Mutating an antibody Fv against a BrnT family toxin

The starting design was an antibody Fv, with a heavy chain (HC) and a light chain (LC), modelled against a BrnT family toxin. All structures and binding effects described here were computed, not measured.

Target sequence, possibly one domain of the protein: MPFVSLQFNLEALRKLAERGLAQDDVVSLFRAERVVWTTNPNPRADNSRLVIGPTPAGRMITVVVDRDSDDHGRWHVMTAWDATPAQIKLFRKAG

Starting design: VH: EVQLQESGPSLVKPSQTLSLTCSVTGDSITDFPGSWIRKFPGNKLEYMGYIDYDGDTDYHPSLKSRISITRDTSKNQHYLQLSSVTTEDTATYYCANDGGGYWGEGTLVTVSA VL: DIVLTQSPATLSVTPGDSVSLSCRASQSIERYLHWYQQKSHESPRLLIKYASIRESGIPSRFSGSGSGTDFTLSINSVETEDFGMYFCQQIYDDPTTFGGGTKLEIK

Numbering is sequential along each chain and follows no antibody scheme. Binder residues are marked HC or LC.

HC D31 and D27 formed salt bridges with K15 and R19 on a target helix. HC P33 and Y53 packed against target W81, and HC D98 hydrogen bonded to the backbone of target D82. LC CDR2 lay along target A57 to M60, while LC Y32 and CDR3 met the helix carrying target I88, K89 and R92. Each step mutated the best design so far, called the parent.

Step 1. The predicted verdict on P to E at HC position 33, with Y to N at LC position 32, was sharply reduced binding. The proline had packed on target W81 and T84, and the tyrosine on target M60, I88 and R92. The variant could not be placed with confidence. Both mutations put polar groups where rings had packed, so either could have been responsible.

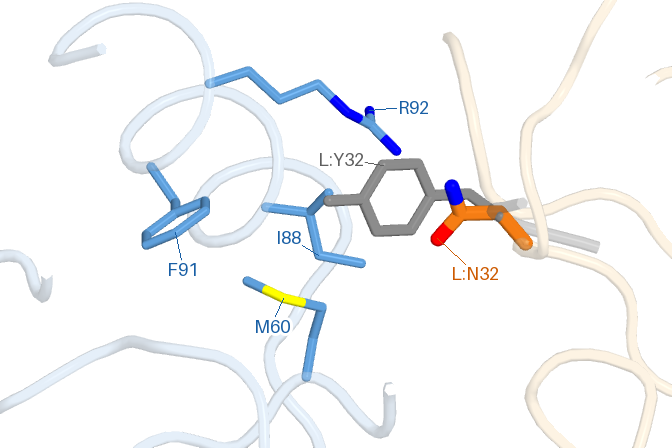
Y to N at LC position 32 near target M60, I88 and R92, with the old side chain gray, the new one orange and target residues blue. Throughout, dashed lines are the polar contacts of just the one model drawn; the text counts only contacts that most of the models share.

Step 2. Y to V at LC position 50 and I to K at LC position 53 probably left the binder holding far less tightly, by prediction. Both original residues had packed on target R59, and no reliable pose remained. Valine may have been too short, or lysine repelled by the arginine. The parent was kept.

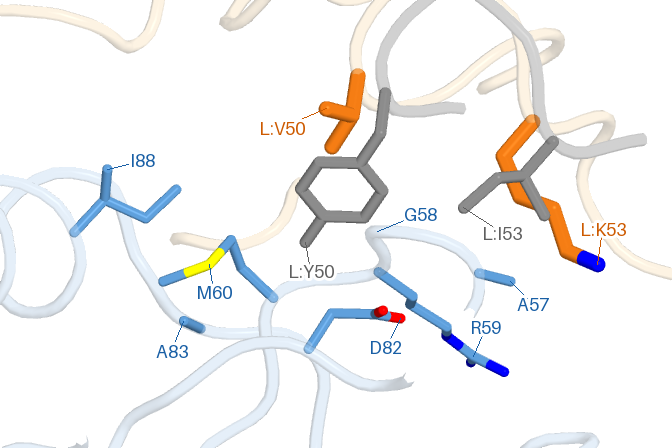
Y to V at LC position 50 and I to K at LC position 53, beside target A57 to M60.

Step 3. The variant with Y to K at HC position 53, set against the parent, was a weaker predicted binder. The tyrosine had packed on target N40, L50 and W81 and hydrogen bonded to N40. The new pose was uncertain, but a flexible, charged chain is plausibly a poor substitute for a ring on this partly hydrophobic patch.

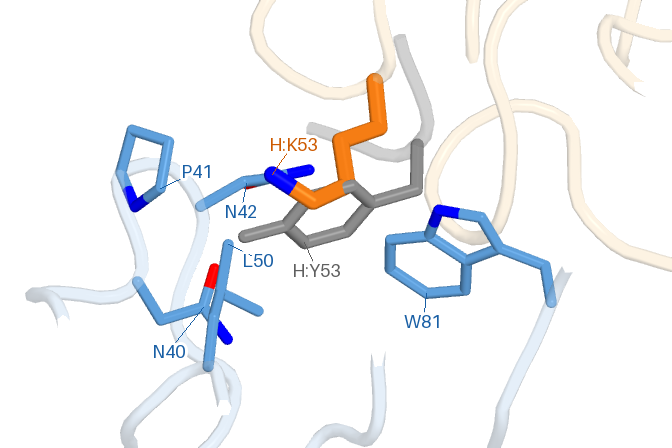
Y to K at HC position 53, near target N40, L50 and W81.

Step 4. For G to V at HC position 26 with P to K at HC position 33, the computed verdict was reduced binding. The glycine had only grazed target R14, whereas the proline sat against target W81 and T84. No dependable pose emerged. Lost packing is one possible cause, though replacing glycine can also strain a loop.

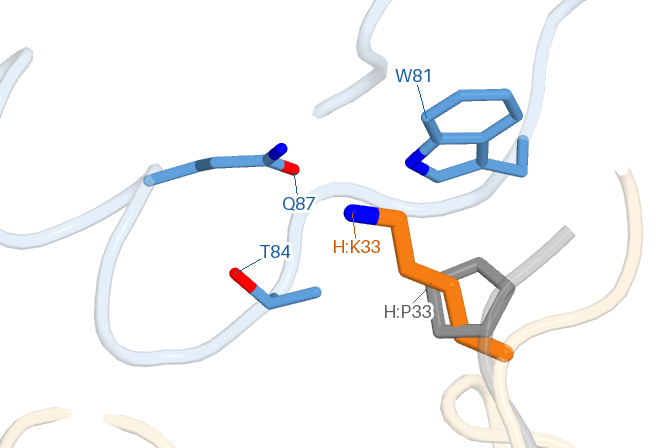
P to K at HC position 33, near target W81 and T84.

Step 5. D to T at HC position 52 and D to F at HC position 56 left the binder holding about as tightly in the model. HC position 52 traded a glancing contact with target Q87 for one with T84, and HC position 56 made no lasting contact before or after. HC Y50 gained packing on target T84, but the parent stayed.

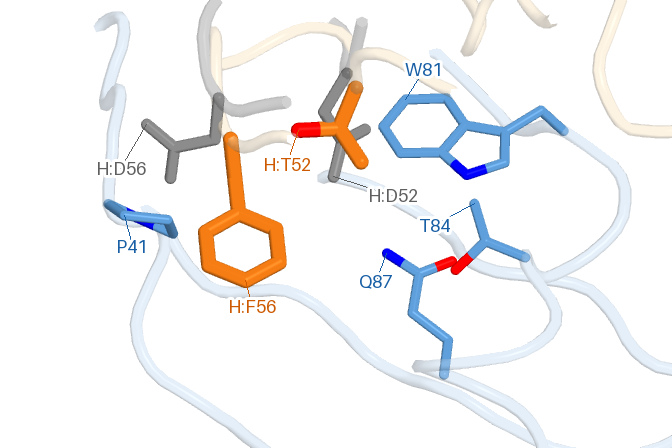
D to T at HC position 52 and D to F at HC position 56, with target T84 and Q87.

Step 6. The variant with Y to L at LC position 50 was predicted to be roughly the parent's equal. Leucine still packed on target R59 and M60 but lost the hydrogen bond to the M60 backbone, and nearby contacts shifted. This suggests that enough hydrophobic bulk mattered more here than that bond. The tyrosine was retained.

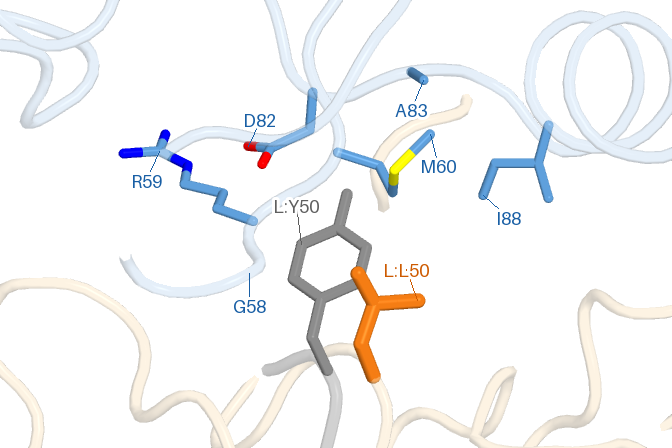
Y to L at LC position 50, beside target R59 and M60.

Step 7. The modelled verdict on D to V at HC position 31, with Y to D at LC position 92, was greatly reduced binding. The aspartate had formed a salt bridge with target K15, and the tyrosine had packed on target R92. The variant found no convincing pose. A charge pair and an aromatic surface were removed together, so their costs could not be separated.

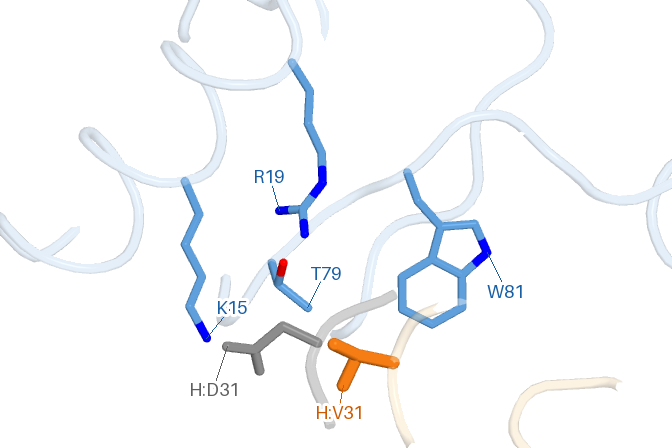
D to V at HC position 31, near target K15, R19 and T79.

Step 8. D to R at HC position 98 was expected to leave the binder holding far less tightly. The aspartate had hydrogen bonded to the backbone of target D82. Arginine might seem a natural partner for that acidic residue, yet no confident placement was found. The long side chain may simply have lacked room.

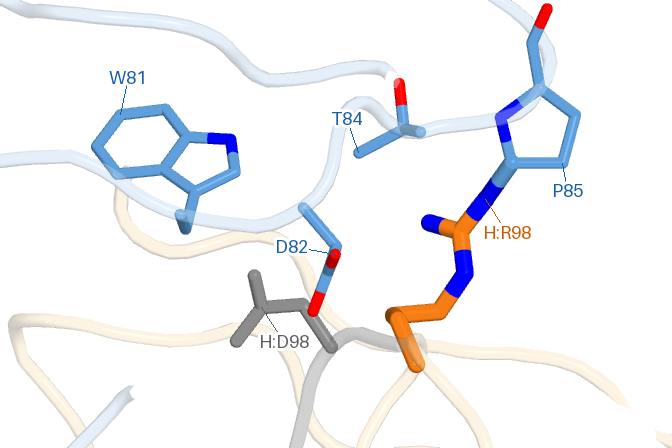
D to R at HC position 98, near target D82 and T84.

Step 9. The variant with Y to M at HC position 53 and Y to D at LC position 50 was a much weaker predicted binder than the parent. The tyrosines had covered target W81 and M60, respectively, and the resulting pose was unreliable. Methionine lacks a flat ring, and aspartate lacks the hydrophobic bulk that leucine had supplied in step 6, so both may have contributed.

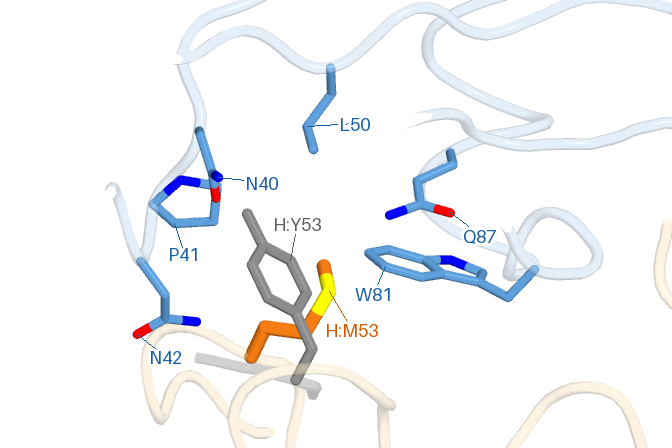
Y to M at HC position 53, near target N40, L50 and W81.

Step 10. The computed verdict on D to S at HC position 98 was improved binding. Serine gave up the hydrogen bond to target D82 and only brushed T84. HC Y50 gained a hydrogen bond to the backbone of target A86, while LC K49 lost its salt bridge with target D82. A small, neutral residue may have avoided both the repulsion between two aspartates and the crowding of arginine. This variant became the parent.

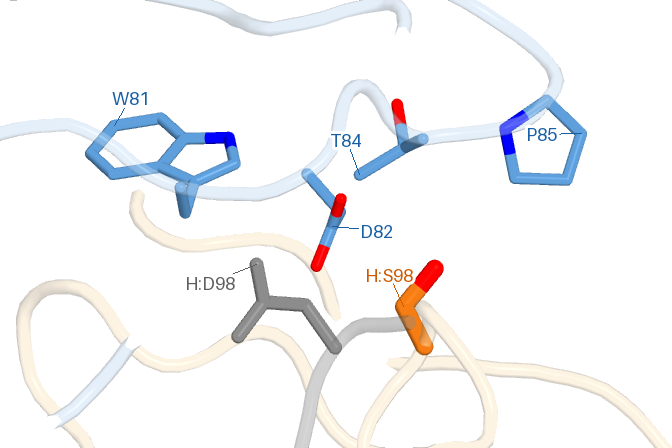
D to S at HC position 98, near target D82 and T84.

Step 11. D to E at HC position 52 and I to L at LC position 53 left the binder holding more tightly, according to the model. The aspartate had scarcely reached target T84, whereas the longer glutamate packed on it and hydrogen bonded to it. Leucine kept the packing on target A57 and R59 but not G58. The added reach is a plausible explanation, though neither mutation was tested alone. Both were carried forward.

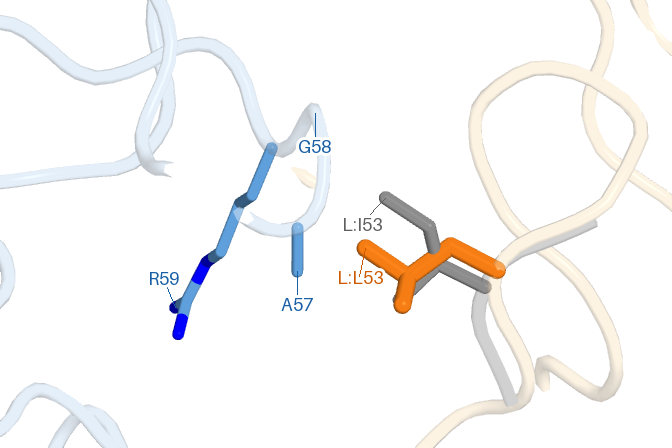
I to L at LC position 53, beside target A57, G58 and R59.

Step 12. The variant with Y to F at HC position 53 and Y to V at LC position 32 was predicted to bind far more weakly than the parent. The HC tyrosine had by then settled on target N42, V64 and W81, and phenylalanine traded V64 for P41 and L50. Valine kept target I88 but lost R92, and LC R31 lost its hydrogen bond to the target G58 backbone. A new salt bridge from LC D93 to target R92 apparently did not compensate.

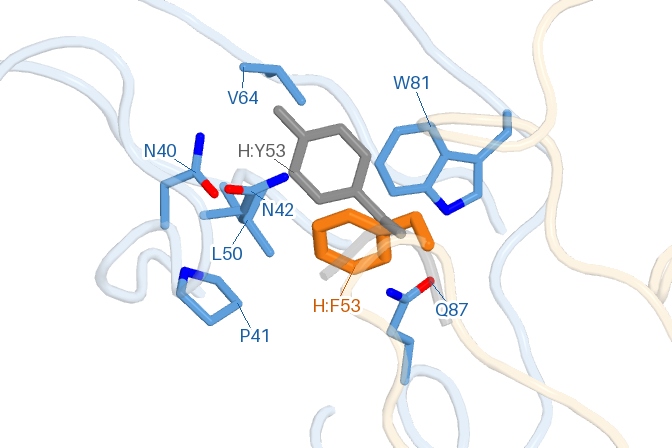
Y to F at HC position 53, near target N42, V64 and W81.

Step 13. For T to E at HC position 30 with Y to R at HC position 50, the predicted verdict was improved binding. The threonine had grazed target R44, and glutamate made no steady contact. Arginine packed on target T84 and P85 as tyrosine had, without the hydrogen bond to A86. LC D93 gained packing on target K89, while LC T96 lost target P85. These contacts did not clearly explain the gain. Both mutations entered the parent.

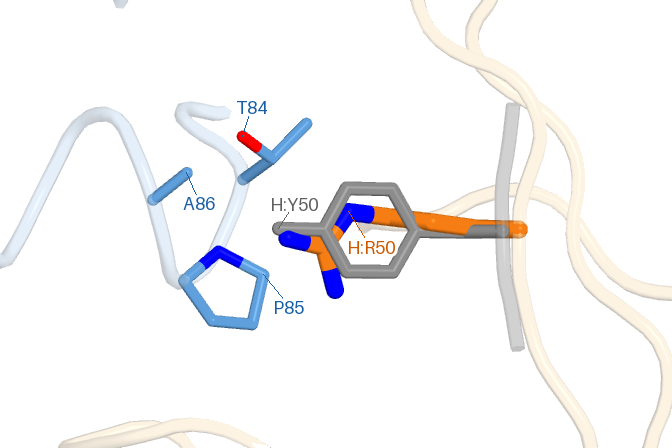
Y to R at HC position 50, beside target T84, P85 and A86.

Step 14. P to V at HC position 33 and Y to L at LC position 32 probably left the binder holding less tightly, as modelled. Valine kept target T84 but lost W81, and leucine kept target I88 but lost R92. LC R31 also came away from target G58. Hydrophobic character alone seemed insufficient, as each replacement covered only part of the original patch.

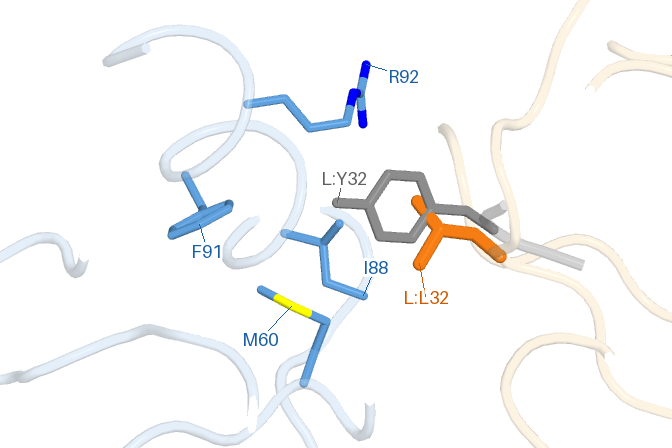
Y to L at LC position 32, near target I88 and R92.

Step 15. The variant with D to T at HC position 31 and E to M at LC position 30 was a weaker computed binder than the parent. The aspartate had by then formed salt bridges with both target K15 and R19. Threonine hydrogen bonded to R19 and still packed on target T79, but could pair with neither charge. Methionine turned a light touch on target R92 into packing, which seemingly did not offset the loss.

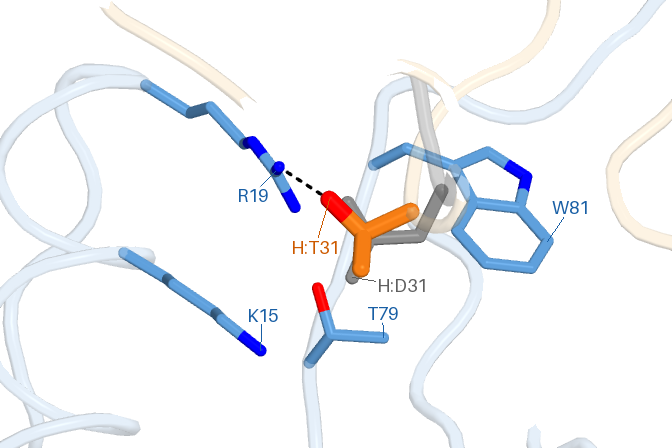
D to T at HC position 31, near target K15, R19 and T79.

Step 16. The modelled verdict on Y to R at HC position 102, with L to D at LC position 53, was reduced binding. Arginine lost the tyrosine's hydrogen bond to the target E18 backbone. Aspartate only skimmed target A57 to R59, where leucine had packed. Each new charge was opposite to that of a nearby target residue, yet neither formed a salt bridge.

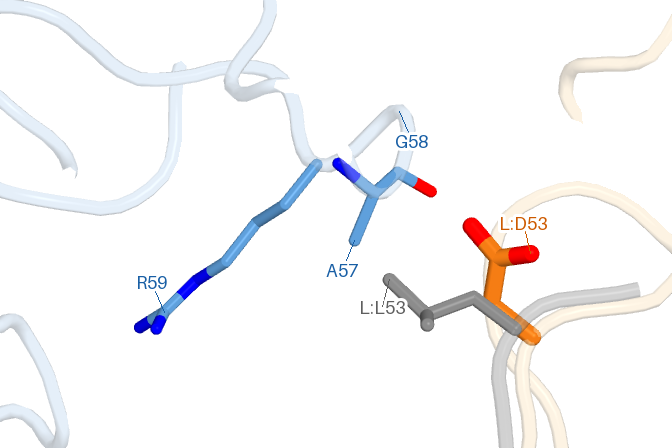
L to D at LC position 53, beside target A57, G58 and R59.

Step 17. R to T at HC position 50 was predicted to leave the binder holding less tightly. Arginine had packed on target T84 and P85, whereas threonine made no lasting contact, and salt bridges elsewhere rearranged. Since tyrosine had also reached this patch, threonine was likely too short. The parent stayed.

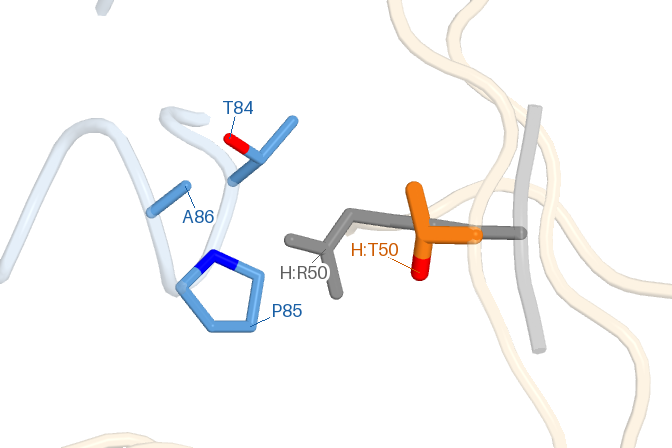
R to T at HC position 50, near target T84 and P85.

The best design came from step 13. It carried HC E30, R50, E52 and S98 with LC L53, had a confidently modelled interface, and was predicted to bind far better than the start.

Final design: VH: EVQLQESGPSLVKPSQTLSLTCSVTGDSIEDFPGSWIRKFPGNKLEYMGRIEYDGDTDYHPSLKSRISITRDTSKNQHYLQLSSVTTEDTATYYCANSGGGYWGEGTLVTVSA VL: DIVLTQSPATLSVTPGDSVSLSCRASQSIERYLHWYQQKSHESPRLLIKYASLRESGIPSRFSGSGSGTDFTLSINSVETEDFGMYFCQQIYDDPTTFGGGTKLEIK

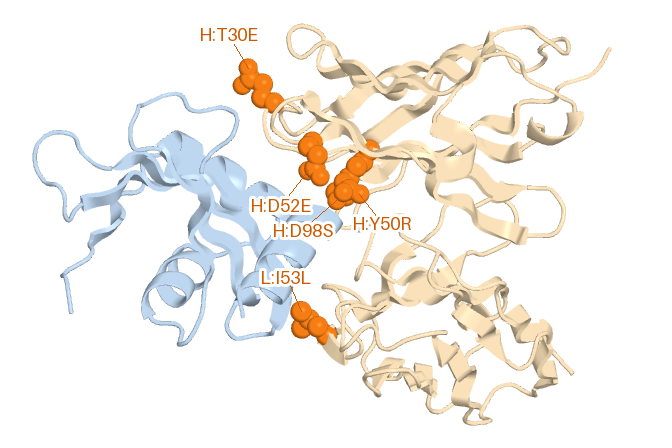
The final complex, with the target pale blue, the binder pale orange and side chains that differ from the start as orange spheres.

Against this target, the predictions favored an acid at HC position 31 facing target K15 and R19, and HC P33 and Y53 covering target W81. Around target T84 and P85, they favored long side chains at HC positions 50 and 52, with a small, neutral one at HC position 98. They also favored hydrophobic bulk at LC positions 50 and 53 along target A57 to M60, and tyrosines at LC positions 32 and 92 against target R92. Many of these preferences rest on paired mutations and remain inferences. The changes to avoid, by prediction, were arginine at HC position 98, lysine at HC position 53 and a short residue at HC position 50. More tentatively, so was trading close packing for a charge merely because an opposite charge lay nearby.